# Substitutions in a nanobody against a Bacillus cereus UPF0223 protein

The starting design is a 118-residue nanobody with no well-defined placement on its target, the UPF0223 protein BCAH187_A4080 from Bacillus cereus. All structures and binding outcomes here are computed, not measured.

Target: MEYQYPLDYDWSNEEMVTIVKFYEAIEKAYEKGIVREELMGLYRRFKEIVPSKAEEKKIDKEFQEVSGYSIYRAIQKAKEIEEEKLVKM

Starting nanobody: QVQLVESGGGLVQAGGSLRLSCAASGFTSSIDFMAWFRRAPGKEREFVAAIRLSGDSTFYTDSVKGRFTISRDHAKNTVSLQMNSLRPEDTAVYYCATLSISEEDDYWGQGTRVTVSA

Co-folded model of the target and the binder:
């Protein structure tokens, strides 16, 4: 059974590509690990697209419902790792 | 150097179906997604569908949900787009792409034309 990422169809094509890459970065953090810089770089780009904290929380809830992974927890873990280390949930 | 070859485009009547395929070769780095985009005459390229290569998660633009299905053949390293209930507004050149978290590794095919007549 496939699951669907939460997408806002008002996003431009470039924004859509960025959001999809950010979701993959979160999945990698939970599965195999991802370099902190790569995750946080994509998070900054995500925040440019979704600057509202309320909208970010809505997306996080929707993503967690389909994937089981939490954007919030992954980003908090990355902030705790202050050097160029692997984020691994 | 990654090379992407699309096939399956053509002319079809509204309400009909087409299946697009994209064969990928020549990988030099890790690829995270394969995706379909399309460009209608006089319009900007738009996202259609994508599939995550390590988990088979899929996502679609709203206008194609329930009509298009992206799928992957793990043995052949190909991705397909099954397009059902086609409409004239689906007329476009469809491009296959590989996407990576690193933007330097995004690759695009030459496109395959789909024309849906009323």
């Amino acid at each position: 059974m496939e699951y669907q990422y939460p997408l806002d169809y008002d996003w431009s094509n470039e924004e859509m590509v960025t959001i999809v890459k950010f979701y993959e970065a979160i999945e990698k953090a939970y599965e195999k690990g991802i370099v902190r810089e790569e995750l946080m770089g994509l998070y900054r780009r995500f925040k440019e697209i979704v600057p509202s904290k309320a909208e970010e929380k809505k997306i996080d809830k929707e993503f967690q419902e389909v994937s089981g992974y939490s954007i919030y927890r992954a980003i908090q873990k990355a902030k705790e790792i202050e050097e160029e280390k692997l984020v691994k949930m | 150097q990654v090379q992407l070859v699309e096939s399956g485009g053509g002319l079809v009547q509204a309400g009909g179906s087409l299946r697009l395929s994209c064969a990928a070769s020549g990988f030099t780095s890790s690829i995270d997604f394969m995706a379909w985009f399309r460009r209608a005459p006089g319009k900007e390229r738009e996202f259609v569908a994508a599939i995550r290569l390590s988990g088979d998660s899929t996502f679609y633009t709203d206008s194609v949900k329930g009509r298009f299905t992206i799928s992957r053949d793990h043995a052949k390293n190909t991705v397909s787009l099954q397009m059902n209930s086609l409409r004239p507004e689906d007329t476009a050149v469809y491009y296959c792409a590989t996407l990576s978290i690193s933007e330097e590794d995004d690759y695009w095919g030459q496109g395959t034309r789909v024309t849906v007549s009323a």

Numbering is sequential along each chain, not by an antibody scheme. Every substitution is in the nanobody, and each mutant is built from and compared with the baseline, the best design so far.

## Phe33 to Tyr

Phe33, in CDR1, has no assignable partner. The predicted effect of adding a hydroxyl on target engagement is negligible, and the baseline stays. The pose remains uncertain.

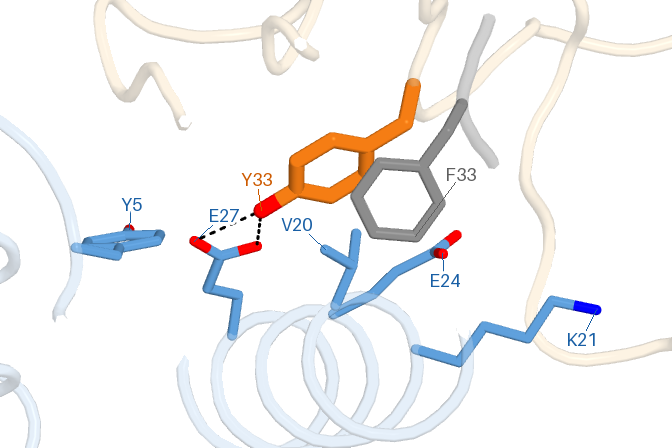
Phe33 to Tyr, with the old side chain gray, the new one orange, and target residues including Tyr5, Val20 and Glu24 blue. Here and below, any dashes link polar atoms that lie close in one sampled model; some don't hold up in repeat predictions, and the text doesn't count them.

## Asp32 to Gln, Leu99 to Val

CDR1 loses a charge and a CDR3 side chain shortens, both at positions without established contacts. When the pair is modeled, the complex is destabilized. No reliable pose emerges to explain why.

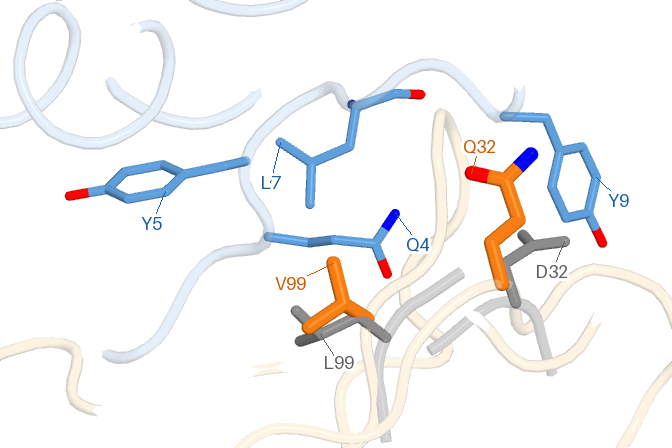
Asp32 to Gln and Leu99 to Val, with the old binder overlaid on the new pose beside target Gln4, Tyr5, Leu7 and Tyr9.

## Asp32 to Asn, Asp56 to Gly, Thr58 to Ile

CDR1 and CDR2 each lose an acid, and Thr58 in CDR2 turns hydrophobic. Against the baseline, this mutant likely loses on predicted binding. Placement is unresolved before and after, leaving the cause open.

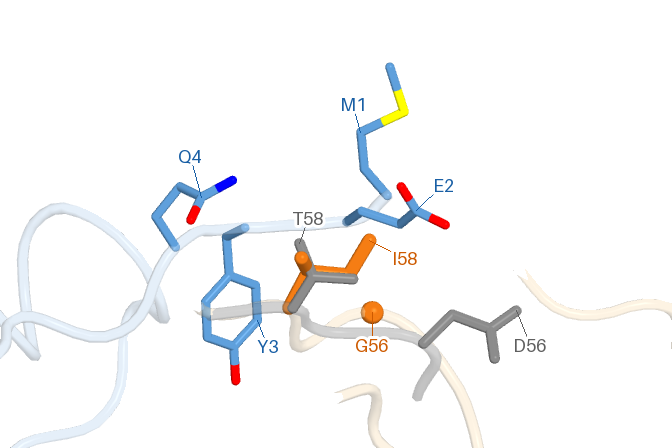
Thr58 to Ile and Asp56 to Gly, with target Met1 through Gln4.

## Asp32 to Asn, Glu103 to Ser

Two acids without defined partners, in CDR1 and CDR3, become neutral. Under these substitutions, predicted affinity goes down. There are still no dependable contacts to interpret.

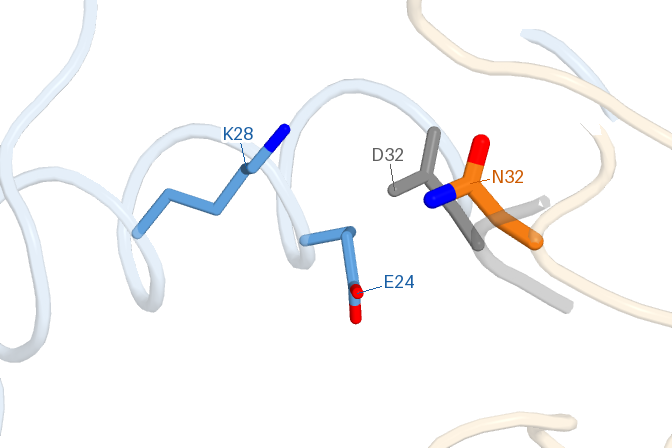
Asp32 to Asn, with target Glu24 and Lys28.

## Asp56 to Gly, Ser57 to Gly

Two CDR2 neighbors, neither with settled contacts, lose their side chains. The pair appears to boost predicted binding greatly and becomes the baseline.

The nanobody now adopts a definite pose. Gly56 hydrogen-bonds backbone to backbone with target Tyr3, while Gly57 grazes target Tyr3 and Tyr5. Glycine's small size and conformational freedom may let the loop lie against the target's N-terminal segment, though neither substitution can be credited alone.

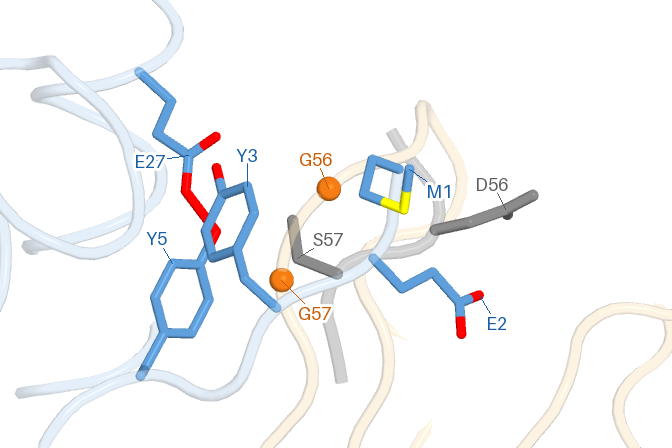
Asp56 to Gly and Ser57 to Gly, with target Glu2, Tyr3 and Tyr5.

## Ile101 to Val, Glu103 to Gly, Asp106 to Phe

In CDR3, Ile101 rests against target Glu24, Ala25, Lys28 and Leu42, Glu103 has no persistent partner, and Asp106 forms a salt bridge with target Lys21. Predicted target engagement is sharply reduced, and the pose becomes uncertain. Losing the salt bridge or trimming the isoleucine could each contribute.

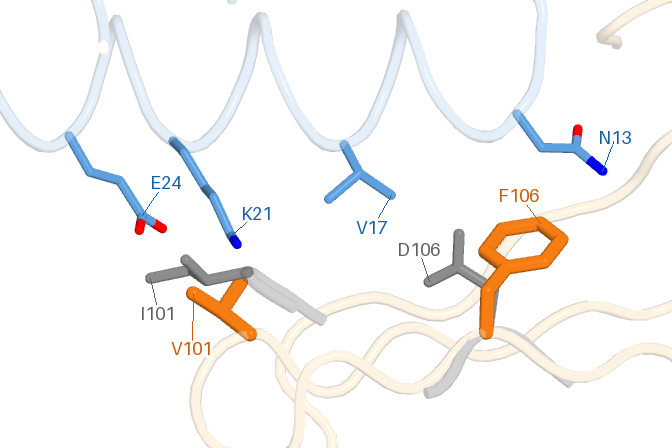
Ile101 to Val and Asp106 to Phe, with the old binder overlaid on the new pose beside target Asn13, Val17, Lys21 and Glu24.

## Asp32 to Asn, Gly57 to Ser, Glu103 to Ser

Asp32 pairs with target Lys28 while lying against the like-charged target Glu24. Gly57 makes only glancing contact, and Glu103 nothing steady. When this mutant is modeled, the complex is strongly destabilized and loses its defined pose. Serine may restrict CDR2, but the other two substitutions were already unfavorable together.

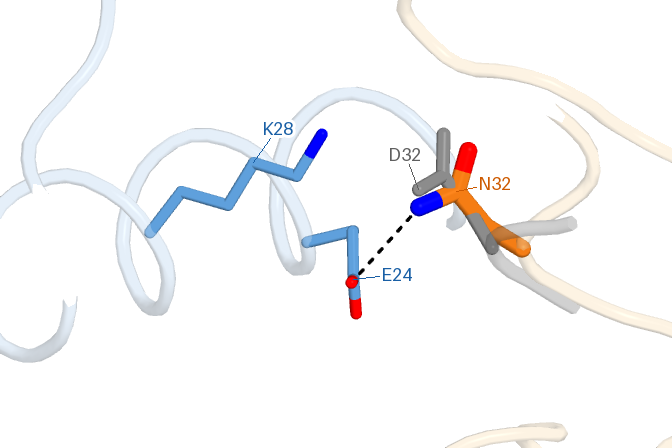
Asp32 to Asn, beside target Glu24 and Lys28.

## Phe33 to Gly

This removes a ring that lies against target Tyr5, Val20 and Glu24. Against the baseline, the mutant likely wins on predicted binding by a wide margin, and it is carried forward.

Gly33 only brushes target Glu24, but framework Phe47 now meets target Asn13, Val17 and Val20, and Asp32 no longer crowds target Glu24. The nanobody may be resettling, with better framework packing and less charge repulsion.

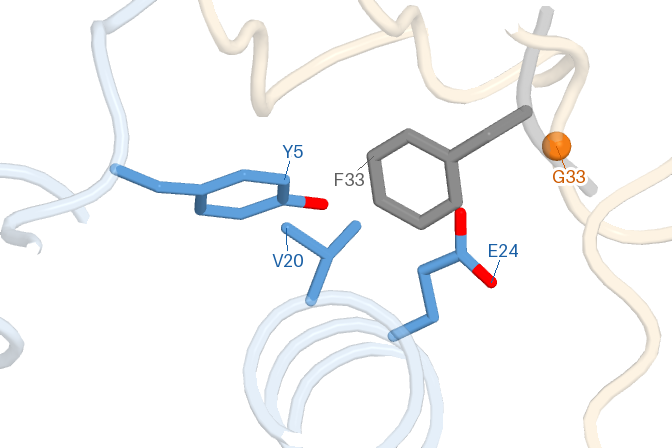
Phe33 to Gly, with target Tyr5, Val20 and Glu24.

## Asp32 to Asn, Thr58 to Ile

Asp32 bridges to target Lys28. Thr58 touches target Glu2, pairs its backbone with target Tyr3 and Tyr5, and hydrogen-bonds through its hydroxyl to the Tyr3 backbone. Predicted affinity holds steady, so the baseline stays.

Asn32 gives up the salt bridge and contacts target Glu24, while Ile58 keeps the backbone pairing. A new hydrogen bond from the nanobody's Ser29 backbone to target Lys28 may compensate.

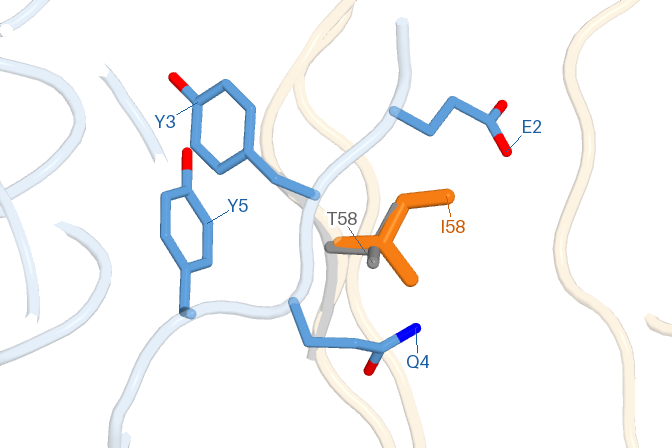
Thr58 to Ile, with target Glu2 through Tyr5.

## Gly56 to Val

Gly56, whose backbone bonds to target Tyr3, gains a branched side chain. This appears to compromise predicted binding severely.

Val56 keeps the bond and adds contact with target Met1, Glu2 and Tyr3, while nanobody Phe59 loses target Met16. Valine may strain a loop shape suited to glycine, outweighing the added contact.

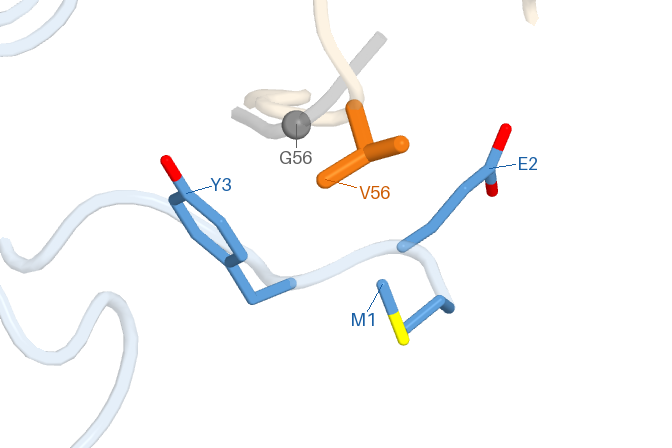
Gly56 to Val, with target Met1, Glu2 and Tyr3.

## Thr58 to Phe

An aromatic ring replaces the threonine that runs alongside target Glu2, Tyr3 and Tyr5. Predicted target engagement is comparable to the baseline, which stays.

Phe58 lies along target Glu2, Tyr3 and Gln4, while the hydroxyl's bond and the Asp32 salt bridge disappear. The backbone pairing survives, probably explaining this position's tolerance.

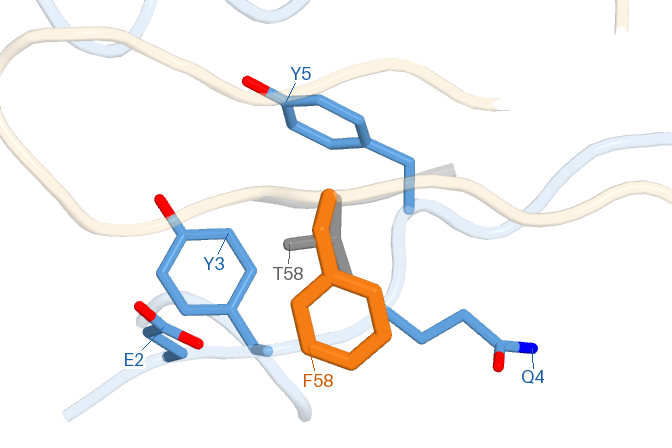
Thr58 to Phe, with target Glu2 through Tyr5.

## Gly56 to Lys, Ile101 to His, Ser102 to Tyr

Gly56 bonds to target Tyr3, Ile101 sits against target Glu24, Ala25 and Leu42, and Ser102 skims target Glu38. When these larger residues are modeled, the complex is greatly destabilized, with no trustworthy pose. Losing Gly56 is a plausible cause, given the valine result, but CDR3 crowding may contribute.

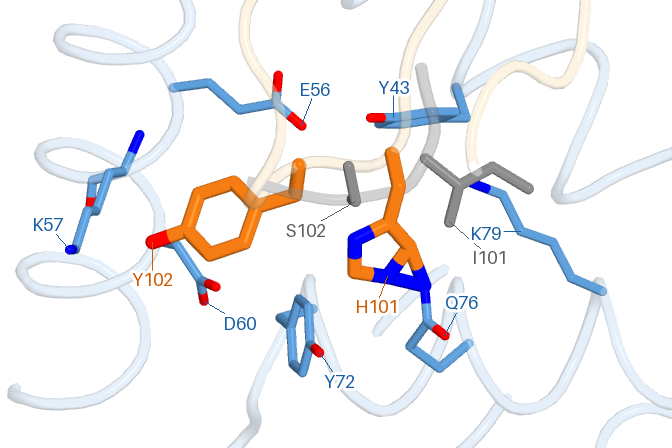
Ile101 to His and Ser102 to Tyr, with the old binder overlaid on the new pose beside target residues including Tyr43, Asp60 and Tyr72.

## Asp32 to His

Histidine replaces the acid paired with target Lys28. Under this substitution, predicted affinity goes down. His32 touches target Glu24 and hydrogen-bonds to Lys28, probably a poorer match for that positive charge than a carboxylate.

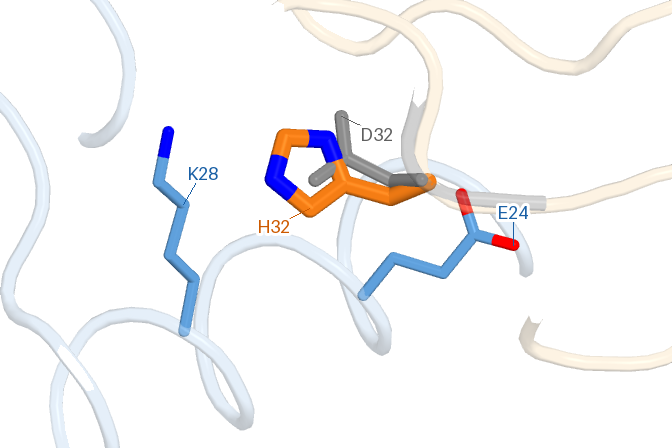
Asp32 to His, with target Glu24 and Lys28.

## Thr58 to Ile, Phe59 to Tyr

In CDR2, Thr58 pairs with the target backbone and Phe59 covers target Leu7, Met16 and Val20. The substitutions appear neutral for predicted binding and are not kept.

Ile58 preserves the pairing, and Tyr59 retains target Leu7 and Val20 but not Met16. Target Lys28 trades its salt bridge for a bond to the nanobody's Ser29 backbone. Gains and losses may cancel.

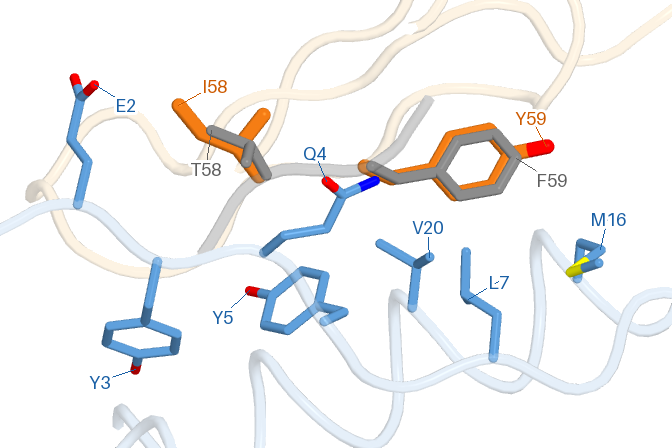
Thr58 to Ile and Phe59 to Tyr, with target Tyr3, Tyr5, Leu7, Met16 and Val20.

## Gly33 to Phe, Thr58 to Ile, Phe59 to Tyr

The same CDR2 pair is combined with restoring the ring at Gly33, which scarcely reaches target Glu24. Against the baseline, this mutant likely wins on predicted binding, and it is kept.

Phe33 again meets target Tyr5, Val20 and Glu24, Ile58 holds the backbone pairing, and Tyr59 covers target Leu7, Met16 and Val20. Since the pair alone is neutral, the ring seems to help here, although removing it helped alongside Thr58 and Phe59. The contacts do not clearly explain this reversal.

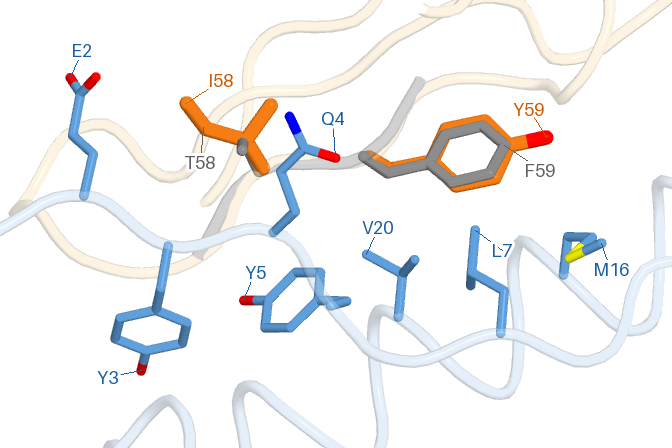
Thr58 to Ile and Phe59 to Tyr, beside target Glu2 through Tyr5, Leu7, Met16 and Val20.

## What the target asks of a binder

This last mutant is the best overall, with a confident modeled interface and far better predicted binding than the start. Its net changes are Gly56, Gly57, Ile58 and Tyr59.

Final nanobody: QVQLVESGGGLVQAGGSLRLSCAASGFTSSIDFMAWFRRAPGKEREFVAAIRLSGGGIYYTDSVKGRFTISRDHAKNTVSLQMNSLRPEDTAVYYCATLSISEEDDYWGQGTRVTVSA

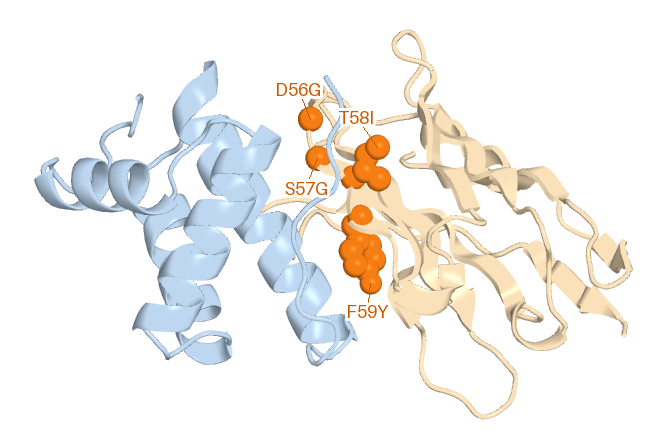
The final complex, with the target pale blue, the nanobody pale orange and side chains differing from the start as orange spheres.

The predictions favor a CDR2 with glycines at 56 and 57, pairing backbone to backbone with target Tyr3 and Tyr5 through positions 56 and 58. Position 58 accepts Thr, Ile or Phe. Aromatic residues at nanobody positions 37, 47 and 59 cover the hydrophobic patch of target Leu7, Met16, Val17 and Val20, while the value of Phe33 depends on its company.

Charges complement this packing in the final model: nanobody Asp32 and Asp106 meet target Lys28 and Lys21, Arg52 meets target Glu24, Glu27 and Glu31, and Arg72 meets target Glu2. The arginines and framework aromatics are untested by substitution.

The predictions disfavor bulk at 56 and histidine at 32. They also support keeping Ile101, against target Ala25 and Leu42, and Asp106, though that evidence comes only from combined substitutions.